# A nanobody against 7-alpha-hydroxysteroid dehydrogenase

The surface this nanobody covers on 7-alpha-hydroxysteroid dehydrogenase, from Enterobacteriaceae, consists mainly of two helical stretches and the glycine-rich loop after the second. It mixes nonpolar side chains, polar groups and accessible backbone.

Target sequence, possibly only part of the enzyme: MFNSDNLRLDGKCAIITGAGAGIGKEIAITFATAGASVVVSDINADAANHVVDEIQQLGGQAFACRCDITSEQETLCTGRLCRQ

Starting nanobody (VHH, 126 residues): QVQLVESGGGLVQPGGSLRLSCVASGFSPSTRPYLTMGWFRQAPGKEREGLSRIEPGSGGGTSYSDSVKGRFTISRDNAKNTVYLQMNSLKPEDTAVYYCARLAVGGPFNDPNNYWGQGTQVTVSS

Predicted starting complex, target first:
Amino acid sequence: MFNSDNLRLDGKCAIITGAGAGIGKEIAITFATAGASVVVSDINADAANHVVDEIQQLGGQAFACRCDITSEQETLCTGRLCRQ
Amino acid sequence: QVQLVESGGGLVQPGGSLRLSCVASGFSPSTRPYLTMGWFRQAPGKEREGLSRIEPGSGGGTSYSDSVKGRFTISRDNAKNTVYLQMNSLKPEDTAVYYCARLAVGGPFNDPNNYWGQGTQVTVSS
């Protein structure tokens, strides 16, 4: 019924590190508006959760992962979130 | 808290015109440029029907259901955080409560994650 000519990322999942602020946040929001599920990965858990809230506000899908990239345990959690 | 408020409804004769407005408030500055908006209606005893959508940004693409194509036009004024539905050549079957919605990204048009306004009544009657 309705069509869109915009570029779409439906069914894709993106893991964006450093996504709690700055350029990472902007990338996360942009991917979400294109239809991707976004894992917002940041060592700052509050910042990551805030970006998730903003993505959900615009109608997108996102999950937060507190991720210190020097921690194997935290790095592994981001892959699991994308296999939804 | 986010809010969508519709206005501009009322009683109109067949063949007449109305312009509905939907003011969006409470959305963060980071999300406002990315809102996909739509118009729906629900007549008594019927399911909610999707009418039109408008993609984010100025010049965003629009689409329409077959029931309203050529008669209704969706537009937006991003400076005012407002979406419009211009309704021309109104018919009695257009009588319904009209809802503005922020649409879920990537979902079906009538997605459960859509966010709805409170609605405005439009009545087309001679």

Numbering is sequential along each chain and follows no antibody scheme. All structures and binding effects here are computed rather than measured, and may be mistaken.

At the start, the binder's V2, F27, S28 and T31 gather around target Q57, and S28 also hydrogen-bonds to target E54. Binder T31 and L35 rest against target L58, while Y34 covers target I29 and T33. From CDR3, R102 and V105 hydrogen-bond to the target backbone at Q57 and G59, respectively. Binder S63 and F109 meet target F2. Each variant is built on, and compared with, the best design so far, called the reference.

## The CDR3 rim and the CDR1 flank

What A104K produces is weaker predicted binding. This CDR3 alanine only grazes target G59, and with lysine the binder cannot be placed confidently. A long, charged side chain may be hard to accommodate so close to the target loop.

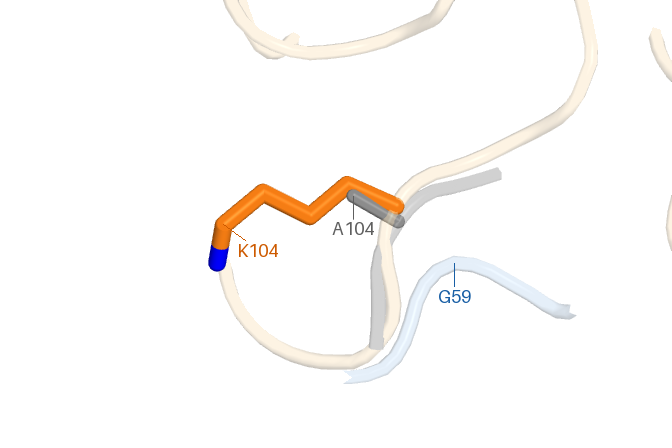
A104K near target G59, with the old side chain in gray, the new one in orange and the target in blue. Dashes in these pictures mark polar contacts in a single prediction; some don't hold up in repeat predictions, and the text doesn't count them.

In the T36I variant, predicted recognition of the target is intact. Neither threonine nor isoleucine makes a lasting target contact from this CDR1 position, which fits the neutral result. The reference keeps T36.

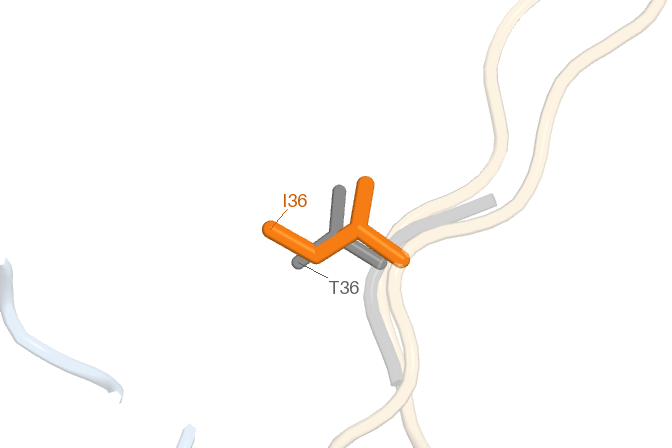
T36I, with no target residue near enough to draw.

With E55L/G106E, modelled binding comes out weaker than for the reference. Binder E55 in CDR2 has no stable partner on the target, and G106 in CDR3 lightly brushes target R8 and D10. The variant has no reliable pose. Glutamate might crowd that loop or be repelled by D10, but its effect cannot be separated from that of E55L.

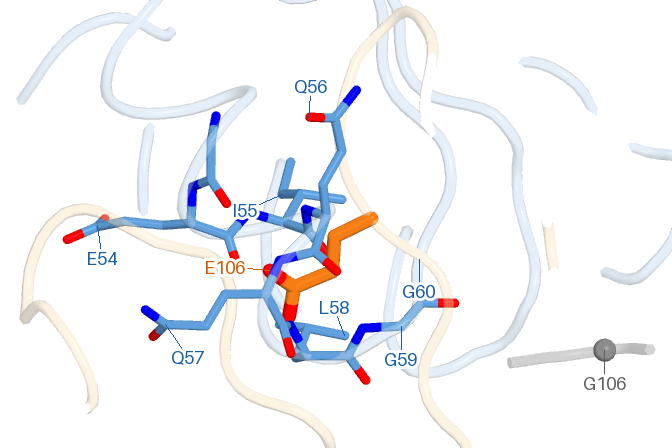
G106E, overlaid on the earlier pose, with target residues D53 through G60.

The Y34Q/E55H variant, set against the reference, is predicted to be a weaker binder. In CDR1, Y34 lies across target I29 and T33, whereas E55 makes no persistent contact. Losing the aromatic cover is a plausible cause, although the variant's placement is uncertain and the histidine may contribute.

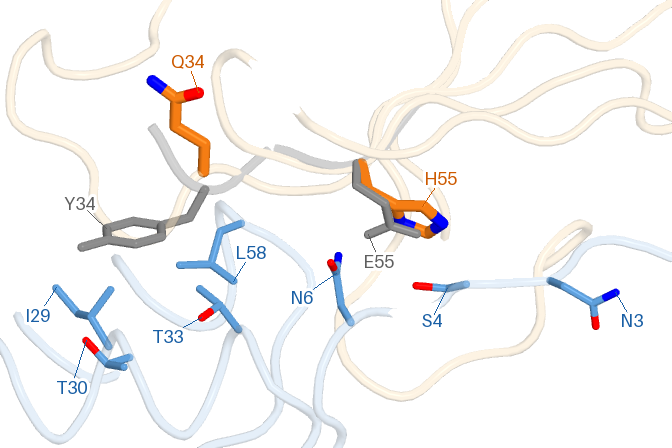
Y34Q/E55H, overlaid on the earlier pose, with target residues including N3, S4, I29 and T33.

## Around target L58 and the glycine loop

With T31I, this binder is predicted to grip the target better. The CDR1 threonine sits against target E54 and L58 and hydrogen-bonds to Q57. Isoleucine gives up that bond, still touches all three residues and also reaches target I29, while binder S28 gains packing against E54. The site appears to reward a nonpolar bridge between I29 and L58 more than a hydroxyl. T31I enters the reference.

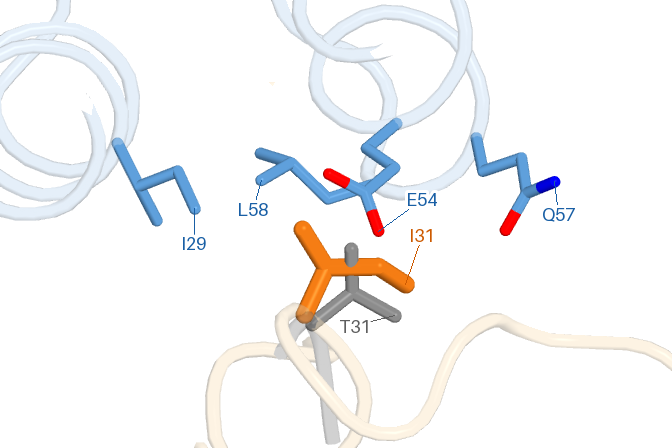
T31I among target I29, E54, Q57 and L58.

Relative to the reference, G26H/R102A/G106D is expected to bind far worse. In the reference, R102 hydrogen-bonds to the backbone of target Q57 and L58 and leans on L58. G26 in CDR1 only skims target Q57, as G106 does R8 and D10. The variant finds no dependable pose. Arginine suits the free carbonyls at a helix end and alanine cannot replace it there, but either glycine substitution could also be costly.

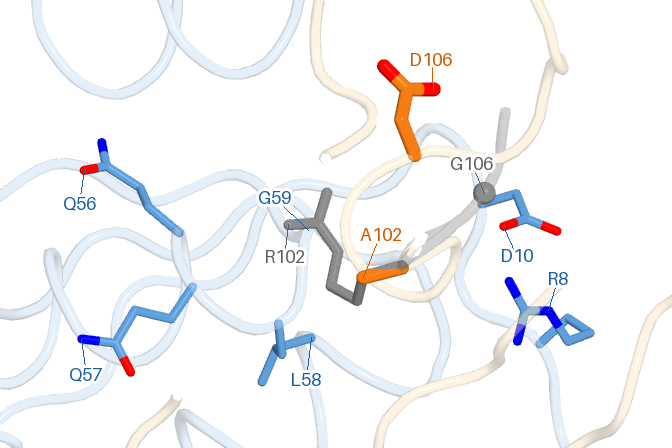
R102A and G106D, overlaid on the earlier pose, with target R8, D10 and Q56 through G59.

What I31F/V105L produces is much weaker computed binding. Both substitutions enlarge well-seated residues: I31 spans the two helices, and V105 fits against target T33, L58, G59 and G60 while pairing its backbone with G59. No trustworthy arrangement emerges for the variant. Overfilling one or both sites is a reasonable inference.

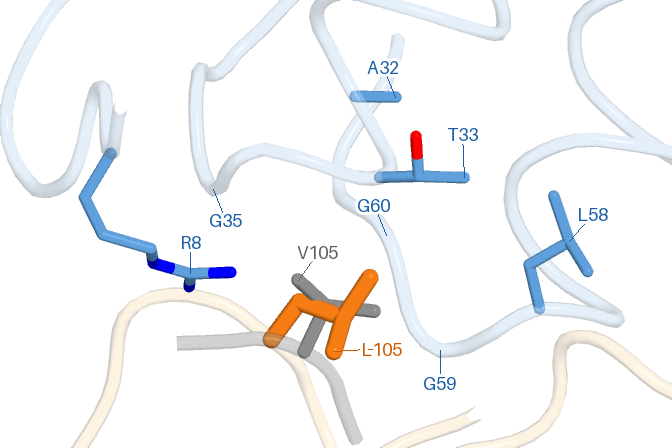
V105L with target R8, A32, T33, G35 and L58 through G60.

In the A104L/V105Q variant, predicted recognition is far poorer. A104 has only marginal contact with target G59, but V105 holds CDR3 against that loop, and the variant cannot be positioned with confidence. Glutamine is longer and more polar than valine, and leucine adds bulk next door. Both positions may prefer compact side chains.

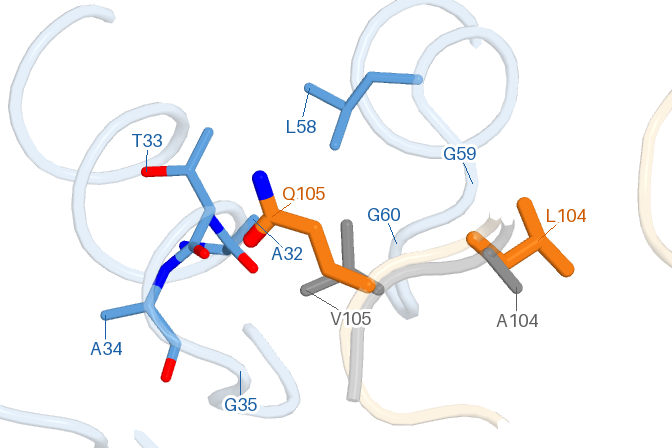
A104L/V105Q, overlaid on the earlier pose, with target A32 through G35 and L58 through G60.

With Y34L/L35F/G106N, modelled binding comes out far weaker than for the reference. These substitutions remove the ring over target I29 and T33, enlarge the CDR1 leucine that meets target L58, and add a side chain near target R8 and D10. Any of them could disturb the fit, and the pose is too uncertain to tell which.

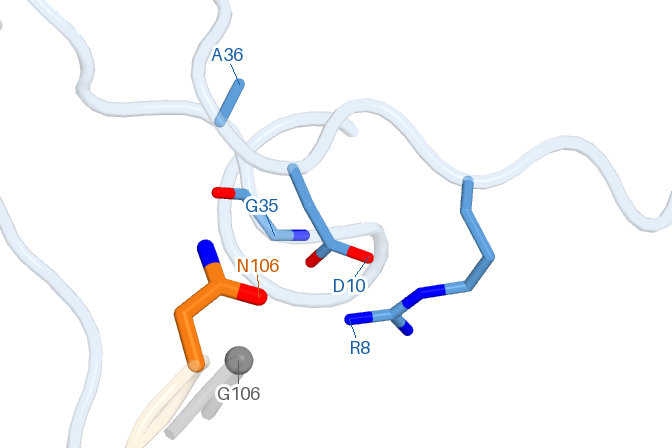
G106N, overlaid on the earlier pose, with target R8, D10, G35 and A36.

## The target's N-terminus and the periphery

The P33N/G61S variant, set against the reference, is a stronger binder in the prediction. In CDR2, G61 has no regular target contact, whereas serine hydrogen-bonds to target D5. Binder position 33 in CDR1 makes no steady contact with either side chain, although its neighbour Y34 now touches target M1. The new bond or a loop freed from proline could explain the gain. Both substitutions are carried forward.

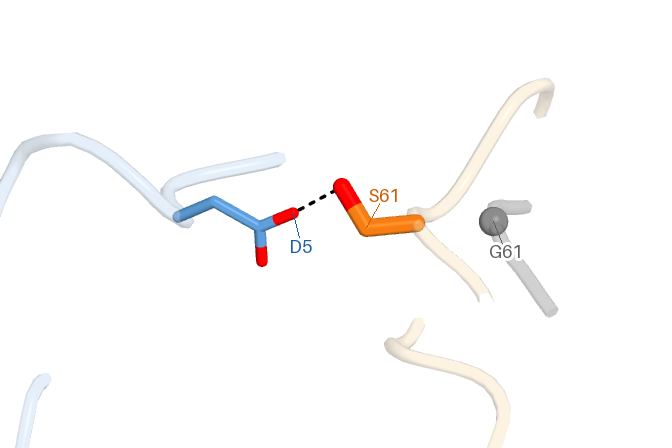
G61S beside target D5.

With D111S, this binder is expected to grip the target about the same. Neither aspartate nor serine engages the target consistently from this CDR3 position, so the charge seems to matter little to the interface. The reference retains D111.

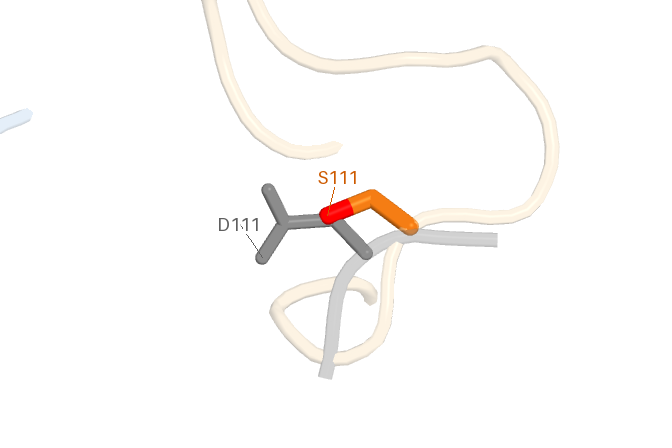
D111S, with no target residue within drawing range.

## CDR1 along target E54 and Q57

Relative to the reference, S28T/R102P is predicted to bind far worse. In CDR1, S28 lies against target E54, hydrogen-bonds to it and makes a backbone hydrogen bond to Q57. R102 bonds to the backbone of target Q57 and L58. The variant yields no credible pose. Proline cannot supply arginine's hydrogen bonds and constrains CDR3, though threonine's extra methyl may also interfere.

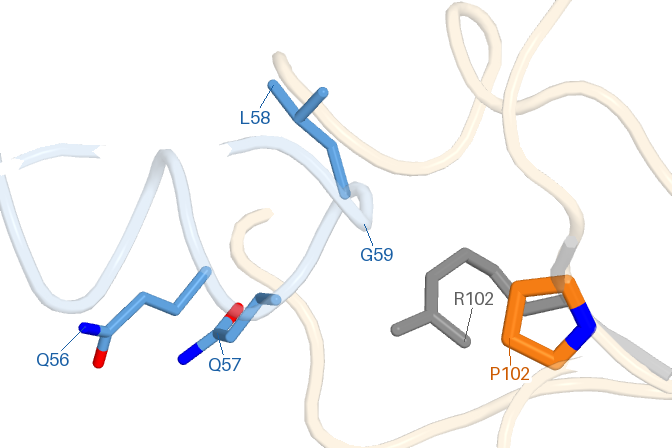
R102P, overlaid on the earlier pose, with target Q56 through G59.

What S30N/T36I/F109M produces is tighter predicted binding. In the reference, S30 in CDR1 hydrogen-bonds to target K25 and E54. Asparagine drops the K25 bond, keeps the one to E54 and adds packing against that residue. Binder positions 36 and 109 (CDR3) have no sustained contact in either design, and Y34 loses target M1. A closer fit to E54 may be responsible, but N30 is not tested alone. All three substitutions join the reference.

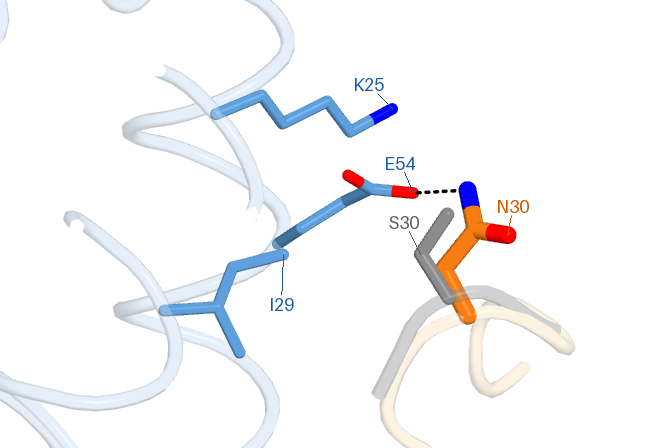
S30N with target K25, I29 and E54.

In the I31V/L103N variant, computed recognition is much poorer. Valine keeps target E54, Q57 and L58 but falls short of I29. In CDR3, L103 brushes target L58 and G59, and asparagine brushes only L58. Binder V2 loses target Q57 and S28 loses E54. New hydrogen bonds from S28 to target Q57 and Y34 to target E26, plus A104 settling against G59, evidently do not compensate. The result fits the idea that reaching I29 matters, though L103N may share the cost.

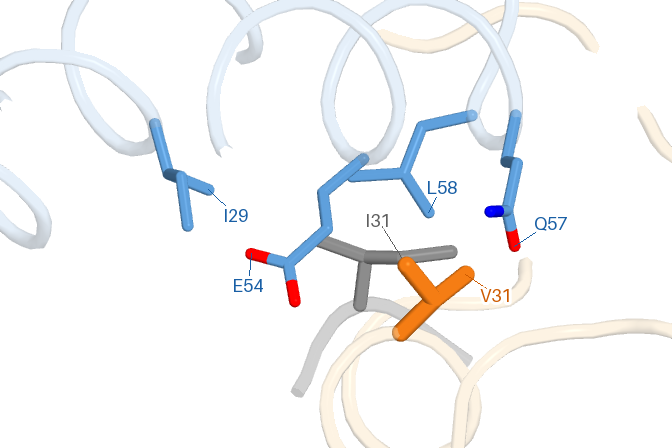
I31V among target I29, E54, Q57 and L58.

With G26A/F27L, predicted binding comes out far weaker than for the reference. Binder position 26 stays at the fringe of target Q57, but the firm contact of F27 with Q57 becomes a glancing one with leucine. Further away, I31 loses target I29 and V105 loses target L58. Removing the ring or the flexible glycine may shift how CDR1, and with it the binder, is seated.

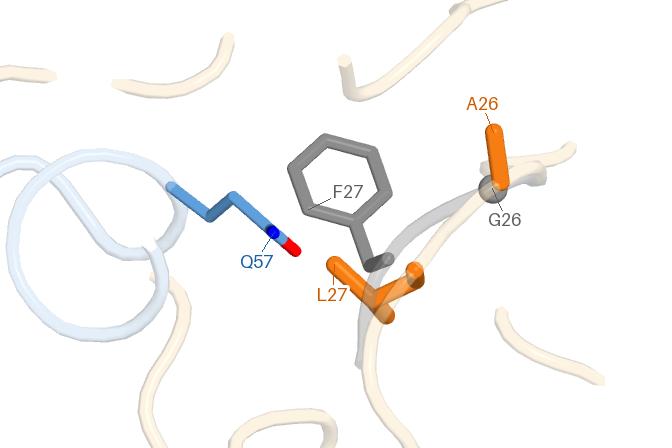
G26A/F27L beside target Q57.

The F27Y/N30D variant, set against the reference, is modelled as a roughly equivalent binder. Tyrosine preserves the ring's contact with target Q57. Aspartate lies against target K25 and forms a salt bridge with it, but also puts a negative charge near target E54. Binder S28 loses its packing with E54 and its backbone bond to Q57, and I31 loses Q57. The gains and losses may cancel, and the reference is unchanged.

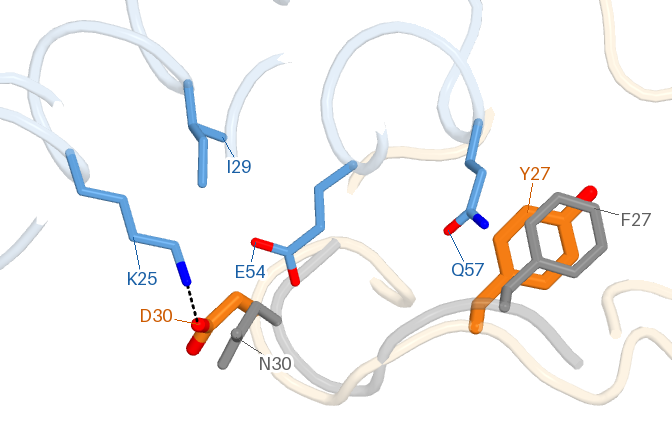
F27Y/N30D with target K25, I29, E54 and Q57.

With N30P, this binder is predicted to grip the target worse. Asparagine both hydrogen-bonds to target E54 and rests against it, whereas proline has no donor and hardly reaches it. This single substitution supports the value of the E54 contact, although proline may also alter the loop backbone.

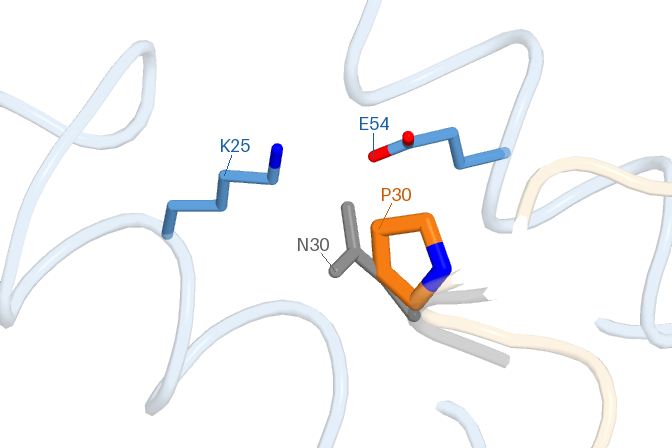
N30P near target K25 and E54.

Relative to the reference, N30S/L35I is expected to bind worse. Serine keeps the hydrogen bond to target E54 without asparagine's packing, and isoleucine at 35 retains only faint contact with target L58. Binder V2, I31 and Y34 lose target Q57, I29 and T33, respectively. In exchange, Y34 hydrogen-bonds to target E26, A104 meets G59 and V105 pairs its backbone with L58. Looser CDR1 packing is a likely cause, and either substitution could be behind it.

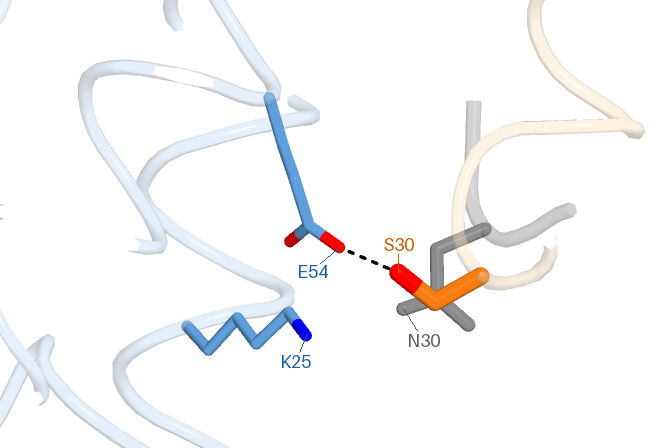
N30S near target K25 and E54.

## The whole interface

The best design carries S30N/T31I/P33N/T36I/G61S/F109M. It is predicted to bind far better than the starting nanobody, with moderate confidence in the modelled interface.

Final sequence: QVQLVESGGGLVQPGGSLRLSCVASGFSPNIRNYLIMGWFRQAPGKEREGLSRIEPGSGGSTSYSDSVKGRFTISRDNAKNTVYLQMNSLKPEDTAVYYCARLAVGGPMNDPNNYWGQGTQVTVSS

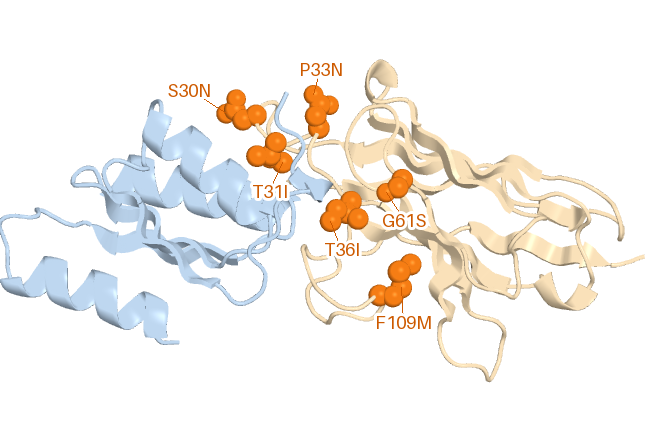
The final complex, with the target in pale blue, the binder in pale orange and side chains that differ from the start as orange spheres.

The predictions favor a binder that wraps the helix end formed by target E54, Q57 and L58 and reaches across to I29 and T33. The clearest preference is for isoleucine at binder position 31, which links the two helices where threonine and valine fall short. Around it, the favored CDR1 has an aromatic ring at 27, joining framework V2 against target Q57, and small neutral hydrogen-bond donors, S28 and N30, facing E54. It also keeps Y34 over target I29 and T33, and L35 against L58. In CDR3, the predictions favor arginine at 102 to bond with the target backbone and compact valine at 105 against the glycine loop.

The changes they disfavor include lysine at 104 and proline at 30, each tested alone. Variants that remove R102, enlarge V105 or G106, or take the ring from 27 or 34 also fare worse, although these always carry other substitutions, so the individual lessons are less certain. Binder positions 36 and 111 tolerate the substitutions tried. Contacts with the target's N-terminus, including that of S61, do not persist in the final model, so the predictions give priority to a close fit of CDR1 and CDR3 around the helix end.